Scientist: The target is miRFP718nano, a bacterially derived protein, with this sequence: MGSHHHHHHGRSAAGTMANLDKMLNTIVTEVRQFLQVDRLCVFKFEEDYSGNIIYEAVDDGWLSILKTHVRDCYFMETRGEEYLHGRYQAIADIHQANLAESYRDFLTQYQVRAIVAVPILKGKKLWGLFSAHQLAAPRSWQAWEIEFLKQQAVVMGIAIQQS

The starting design is an 84-residue minibinder: MREVLESAVAILRKVQEEEEESSSGSSEEQDARALARIREYLRELAARASPEDARYINFLEKILASIIEFGLPFETVEAQAEAA

Folding the sequences together gives this model.
């Protein structure tokens, strides 16, 4: 029984998927600790642009949203077209921001007070979102924090593309 | 923070040059050697850094190790180090 010689970097497809899970979990965990945010998560879109929270790091004492299925009307109607072209979200305080009430209620349901959400692109497709949440209080997101999150999302997208 | 980034980039370029000169062994063996050298240099850098800078260097070590172990191209490792 010989191992597969792959068409990629010397690893089987099964081994690559296990390593992808490890890598994405490591990124989520370490970014949360570095930025000192309450929750960091990866949301993966389905074909209809609903989606699921598939990776999460969250402080003890807060609600976990791992495996939550989310149906967000904006993404389902627009297929996230603007996020393909550089859109991201940064809200310092959902109670001060000019938001639709249904969206504010949605964020409140998940205990979110402040949020950054940046796209994870697989090639030219919007694969998911990388999102940092502050739950305890509002948070003034620094420009470097937003760019930092965007760059981690780029690394994740490259890894996803190569798996 | 800028000085830490420049040092981290210099470390990555040094390791890349060492692996190009060696140009031996499998891709997996090259990655393991590169990772070991990167971790060694980053830990030395962290030991001399301020607490704030050391925190960032420790983050980089863990992420870069994960990138290399996954098998992403070395350019991705460099891009990650430059990403702050």
């Amino acid at each position: 029984m010989g191992s597969h010689h792959h068409h990629h970097h010397g690893r089987s497809a099964a081994g690559t998927m296990a390593n992808l899970d490890k890598m994405l979990n490591t990124i989520v965990t370490e970014v949360r600790q570095f930025l000192q945010v309450d929750r960091l998560c990866v949301f993966k879109f389905e074909e209809d642009y609903s989606g699921n929270i598939i990776y999460e790091a969250v402080d003890d004492g807060w609600l976990s949203i791992l495996k939550t299925h989310v149906r967000d009307c904006y993404f389902m109607e627009t297929r996230g077209e603007e996020y393909l072209h550089g859109r991201y979200q940064a809200i310092a305080d959902i109670h001060q921001a000019n938001l639709a009430e249904s969206y504010r209620d949605f964020l409140t349901q998940y205990q979110v007070r402040a949020i950054v959400a940046v796209p994870i692109l697989k090639g030219k497709k919007l694969w998911g979102l990388f999102s940092a949440h502050q739950l305890a209080a509002p948070r003034s997101w620094q420009a470097w924090e937003i760019e930092f999150l965007k760059q981690q999302a780029v690394v994740m997208g490259i890894a996803i593309q190569q798996s | 923070m800028r000085e830490v980034l420049e040092s981290a980039v210099a470390i990555l370029r040094k390791v890349q040059e060492e692996e190009e000169e060696s140009s031996s062994g499998s891709s997996e063996e090259q990655d393991a050697r590169a990772l070991a050298r990167i971790r060694e240099y980053l830990r030395e850098l962290a030991a001399r850094a301020s607490p704030e800078d050391a925190r960032y260097i420790n983050f980089l070590e863990k992420i870069l190790a994960s990138i290399i172990e996954f098998g992403l191209p070395f350019e991705t490792v460099e891009a990650q180090a430059e990403a702050a």

How does it sit?

Colleague: Its third and fourth helices, and the loop between them, lie against a helical face of the target, running from F34 and F148 at one end to M23, I158 and Q162 toward the other. All structures and outcomes here are model predictions, not experimental findings.

Scientist: Binder K62 rests against target E30 and forms a salt bridge with it. Before I put K62Y on the order sheet, does it hurt binding?

Colleague: Yes, predicted binding suffers badly, and the variant finds no reliable placement. Tyrosine removes the positive charge facing E30 and adds a bulky ring; either could be responsible.

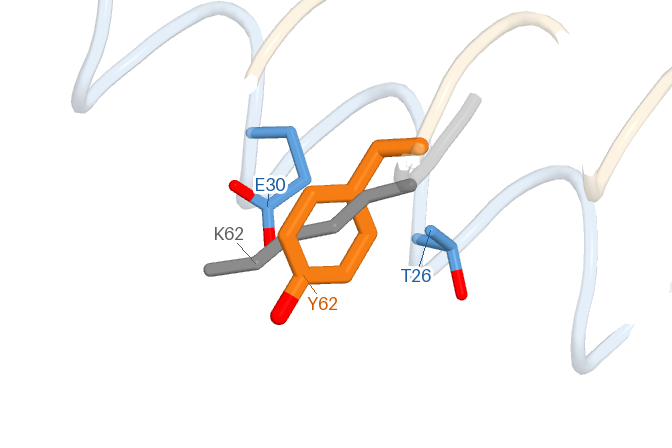
K62Y overlaid on the earlier pose near target T26 and E30, with the old side chain gray, the new one orange and target residues blue. Only one of the repeated predictions is pictured each time, with dashes for its possible hydrogen bonds; the discussion ignores those that don't recur across predictions.

Scientist: P73, in the binder's loop, touches target Q162. Would P73G be preferred over the current lead?

Colleague: No, neither is predicted to bind better. Glycine makes no lasting contact, which suggests that proline's contact and rigidity contribute little here.

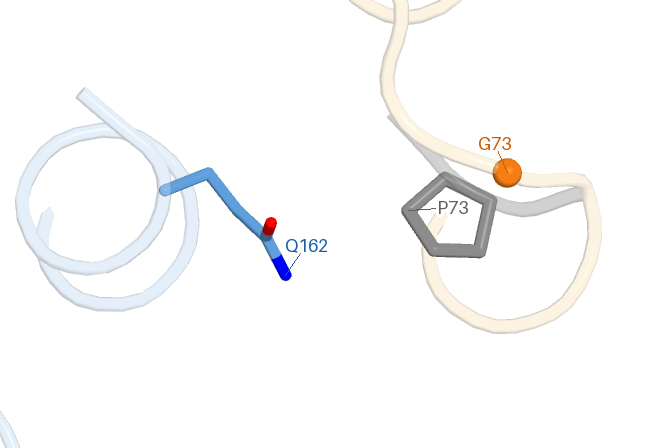
P73G beside target Q162.

Scientist: F70, on the binder's third helix, lies against target N19, L20, M23 and A159. Does the F70A variant hold on more tightly?

Colleague: Seemingly yes, by prediction, so it becomes the current lead. Alanine keeps only N19. Elsewhere, binder T76 gains a hydrogen bond to target Q162, while binder I67 leaves target V155. The ring may have been too bulky for the helices to settle comfortably.

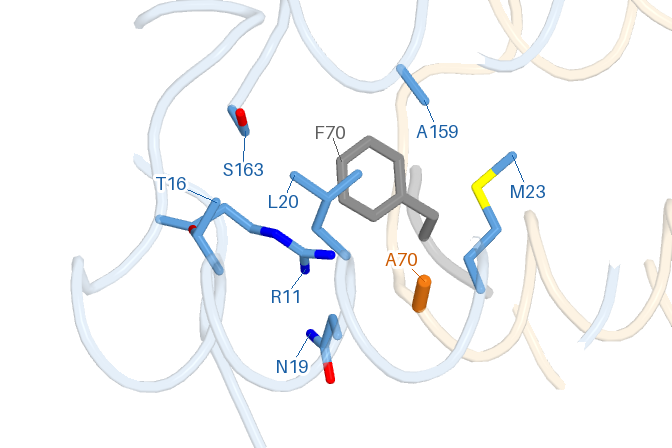
F70A among target N19, L20, M23 and A159.

Scientist: F59, on the same helix, contacts target E30, V31, F34, F148 and Q152. Is this binder improved by F59L?

Colleague: It appears not; modelled binding worsens. Leucine loses V31 and Q152, the pose moves, and binder I63 loses target E30. Leucine is still hydrophobic, but probably fills this site less well than the flat ring.

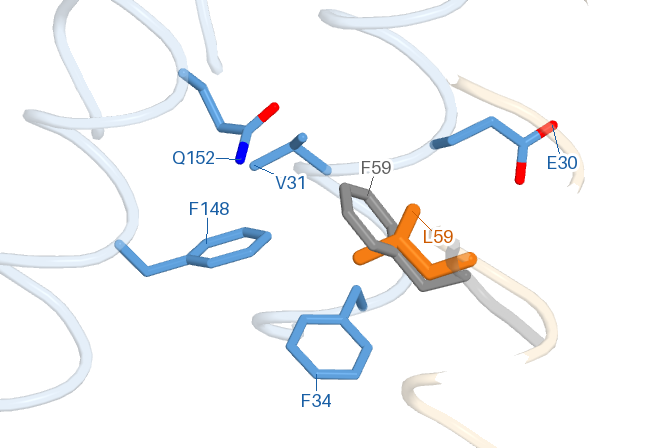
F59L with target E30, V31, F34, F148 and Q152.

Scientist: The binder's loop residue L72 now leans on target M23. Can L72R out-bind the current lead?

Colleague: No, it is predicted to fall short. Arginine touches target L20 instead, and binder A70 picks up M23. A charged group is probably a poor substitute for leucine among these nonpolar side chains.

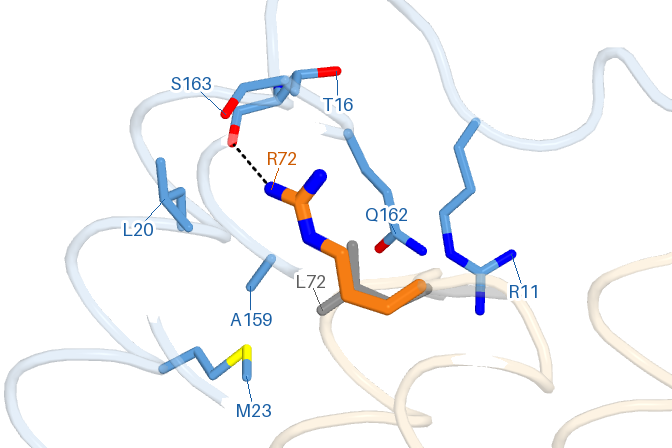
L72R near target L20, M23, A159 and Q162.

Scientist: A83, on the binder's fourth helix, touches target Q151 and hydrogen-bonds to it through its own backbone. Is A83N something I'd regret ordering?

Colleague: Not really; computed binding is about the same. Asparagine still touches Q151, though without the hydrogen bond. This spot near the chain's end seems forgiving. The lead keeps alanine.

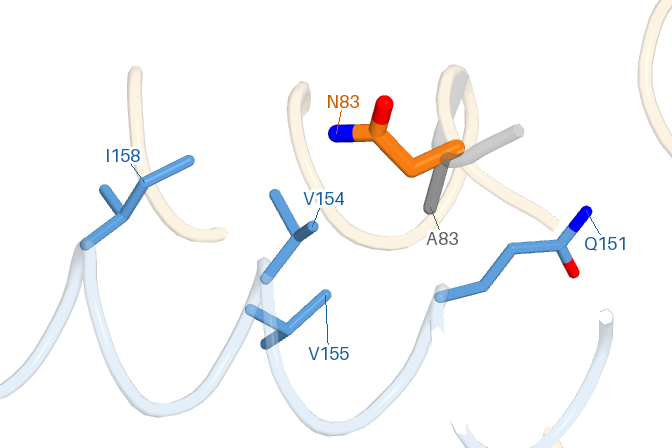
A83N near target Q151, V154, V155 and I158.

Scientist: Binder I67, on the third helix, sits against target M23. Before I order I67A, does it hurt binding?

Colleague: No, it is actually predicted to help, and joins F70A in the current lead. Alanine still reaches M23. Binder M1, L72 and T76 gain contacts with target W144, Q162 and V155 respectively, although T76 loses its hydrogen bond to Q162. A smaller side chain may let the surrounding surfaces fit better.

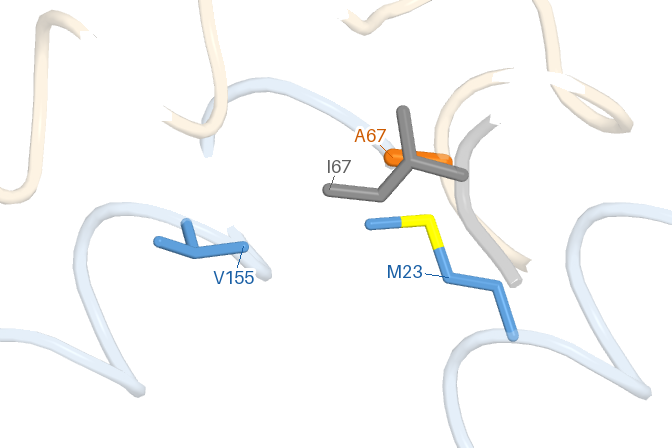
I67A beside target M23 and V155.

Scientist: Binder T76, on the fourth helix, now touches target V155. Would T76M be preferred over the current lead?

Colleague: No, the predictions put them about level. The binder repositions, and methionine meets target I158 and Q162 instead. That looks like an even exchange of contacts, and threonine stays.

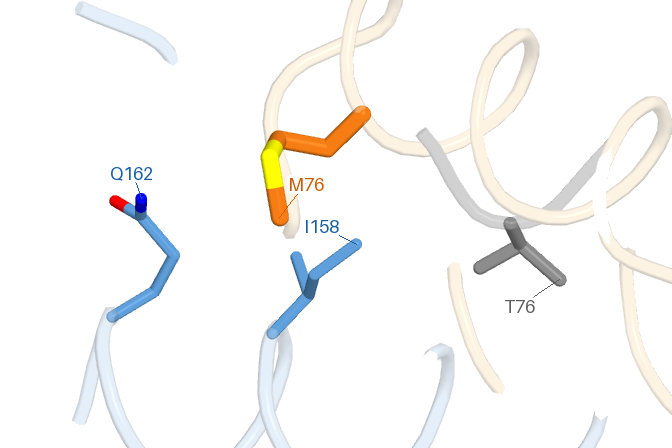
T76M near target I158 and Q162, with the old binder overlaid on the new pose.

Scientist: Y56, on the binder's third helix, lies against target F34 and F148. Does Y56W grip more tightly?

Colleague: Seemingly not; its predicted grip loosens. Tryptophan keeps both and adds target W144, but the pose changes. Binder A70 gains target M23, while M1, L72 and T76 lose the contacts that came with I67A. The larger ring may gain locally at the expense of the overall fit.

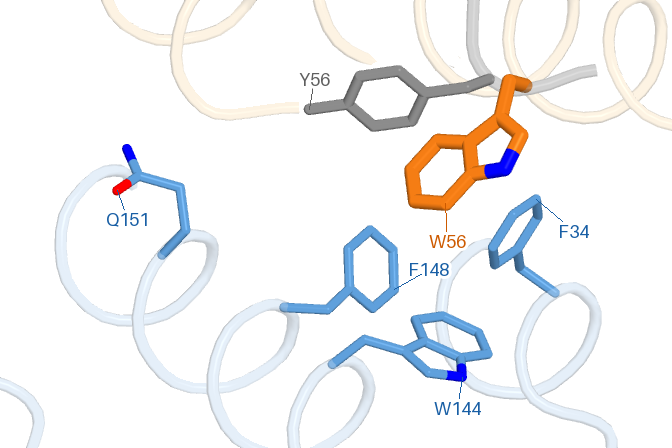
Y56W with target F34, W144 and F148.

Scientist: Binder I63, midway along the interface, rests on target I27 and E30. Is the design improved by I63W?

Colleague: It appears not; predicted binding is far worse, with no dependable pose to inspect. There is probably no room for so large a ring between the helices.

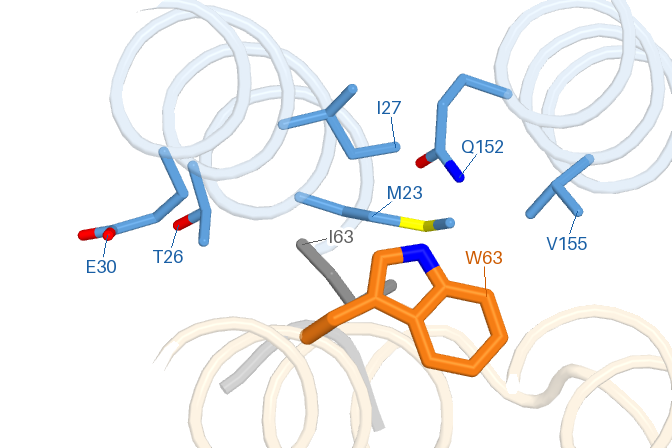
I63W near target M23, I27, E30 and V155.

Scientist: Back to binder F59, set among target E30, V31, F34, F148 and Q152. Can F59W out-bind the current lead?

Colleague: No, it falls far short in the predictions and has no trustworthy placement. With leucine also losing ground, the site seems to suit phenylalanine's particular size and shape.

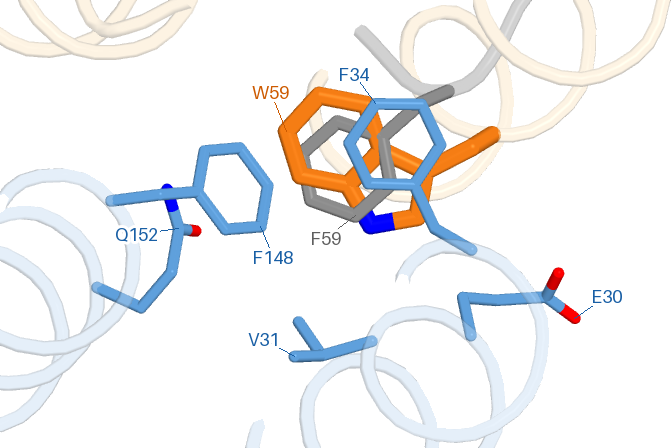
F59W among target E30, V31, F34, F148 and Q152.

Scientist: Binder Y56 still lies against target F34 and F148. Would I regret ordering Y56E?

Colleague: Probably; modelled binding gets much worse. Glutamate keeps only F34 and the binder shifts. Its M1, F59 and L72 lose target W144, Q152 and Q162 respectively, though its A70 gains M23. A negative charge likely suits this aromatic patch poorly, and the tryptophan result suggests that ring size matters too.

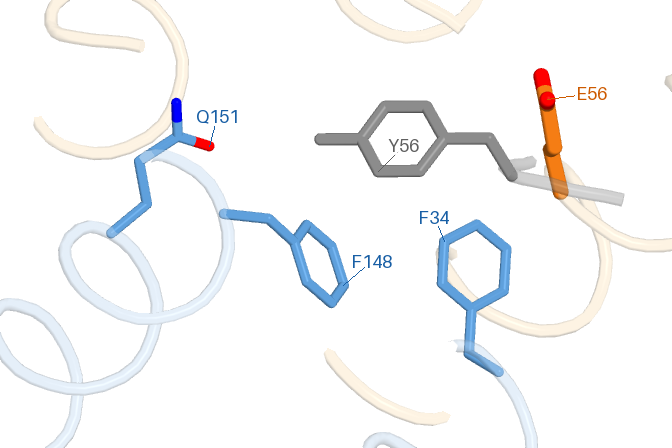
Y56E near target F34, F148 and Q151.

Scientist: Take binder I63 again, against target I27 and E30. Before I63F goes on the order sheet, does it hurt binding?

Colleague: Yes, predicted binding suffers greatly. Phenylalanine keeps I27 and trades E30 for target V155. The pose moves, and despite some gains elsewhere, binder F59 loses target F34, while binder M1 and L72 also lose contacts. Both aromatic replacements point to a site too tight for a ring.

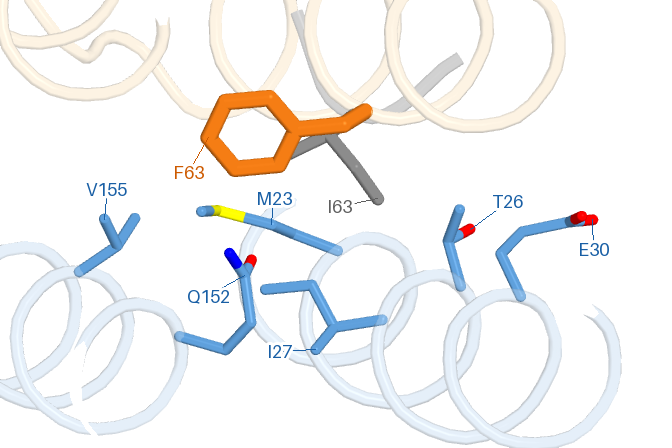
I63F near target I27, E30 and V155.

Scientist: S27, on the binder's second helix, has no consistent contact with the target. Would S27V be preferred over the current lead?

Colleague: No, neither is expected to bind better, so serine stays. Valine has no consistent contact either. The pose shifts and contacts are traded elsewhere, which nothing at this position readily explains.

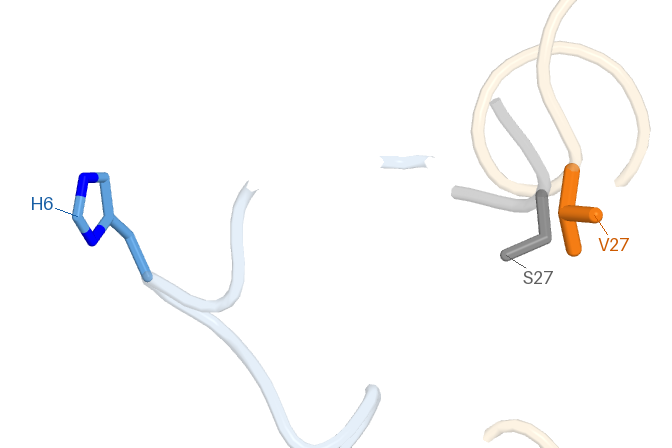
S27V with target H6.

Scientist: Q80, on the binder's fourth helix, hydrogen-bonds to target Q152 and touches V155. Does Q80M hold on more tightly?

Colleague: Seemingly yes, in the model, and it becomes the current lead. Methionine gives up the hydrogen bond and lies across target V155, I158 and A159. As the binder resettles, its T76 regains the hydrogen bond to target Q162 and its A79 meets I158, while its M1, A67 and L72 lose contacts. A flexible nonpolar chain probably matches this hydrophobic patch better than an amide.

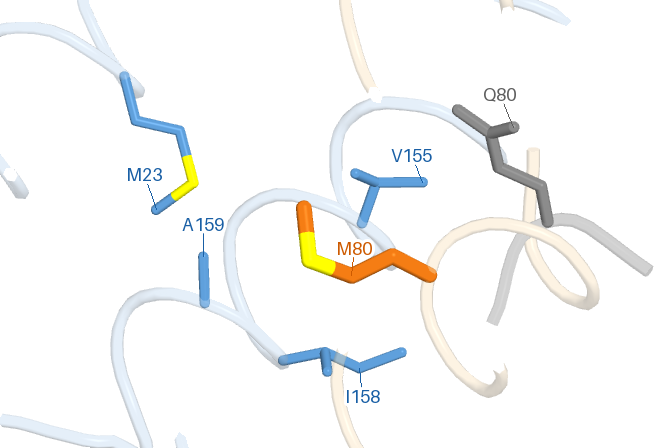
Q80M with target V155, I158 and A159, the old binder overlaid on the new pose.

Scientist: In this lead, binder A83 touches target V154. Is the design improved by A83N now?

Colleague: It appears not; predicted binding hardly changes, and alanine stays. Asparagine keeps V154 and adds target I158. The position again seems tolerant, and an extra contact need not bring a gain.

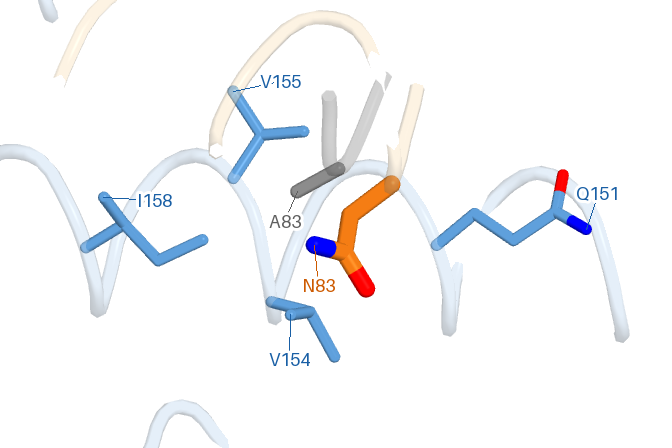
A83N beside target V154 and I158.

Scientist: Binder S66, on the third helix, rests on target M23 and T26. Can S66A out-bind the current lead?

Colleague: No, the prediction is roughly a tie, so serine is retained. Alanine touches the same residues, suggesting that the hydroxyl adds little.

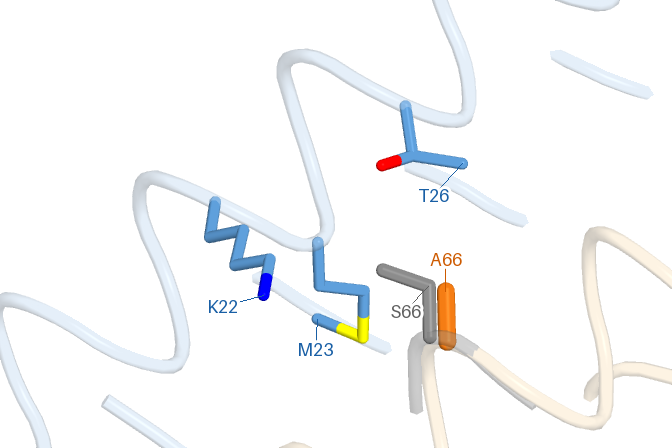
S66A near target K22, M23 and T26.

Scientist: Which design comes out best overall?

Colleague: The one carrying the mutations F70A, I67A and Q80M. It is predicted to bind far better than the start, with a confidently modelled interface. Its sequence is: MREVLESAVAILRKVQEEEEESSSGSSEEQDARALARIREYLRELAARASPEDARYINFLEKILASAIEAGLPFETVEAMAEAA

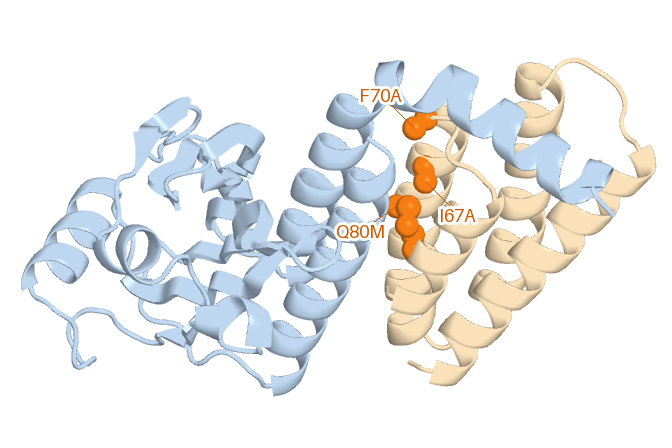
The final complex, with the target pale blue, the binder pale orange and side chains that differ from the start as orange spheres.

Scientist: So what does this target want from a binder?

Colleague: The predictions favor a closely fitted, largely hydrophobic face. Around target F34 and F148, they favor phenylalanine at binder position 59 and tyrosine at 56. Target E30 is well served by binder K62's salt bridge, with the branched, nonaromatic I63 alongside on target I27. Near target M23, they favor alanine at binder positions 67 and 70 and leucine at 72. The patch of target V155, I158 and A159 prefers methionine to glutamine at binder position 80.

The final model also has binder R55 hydrogen-bonding to the backbone of target F34 and binder D31 forming a salt bridge with target R11, but no trial tests those. Binder positions 27, 66, 73, 76 and 83 tolerate the substitutions tried.

The predictions argue against tryptophan at binder positions 56 and 59, leucine at 59, aromatic rings at 62 and 63, and charged replacements at 56 and 72. Above all, they favor side chains that fit the space available, even when a bigger one would touch more of the target.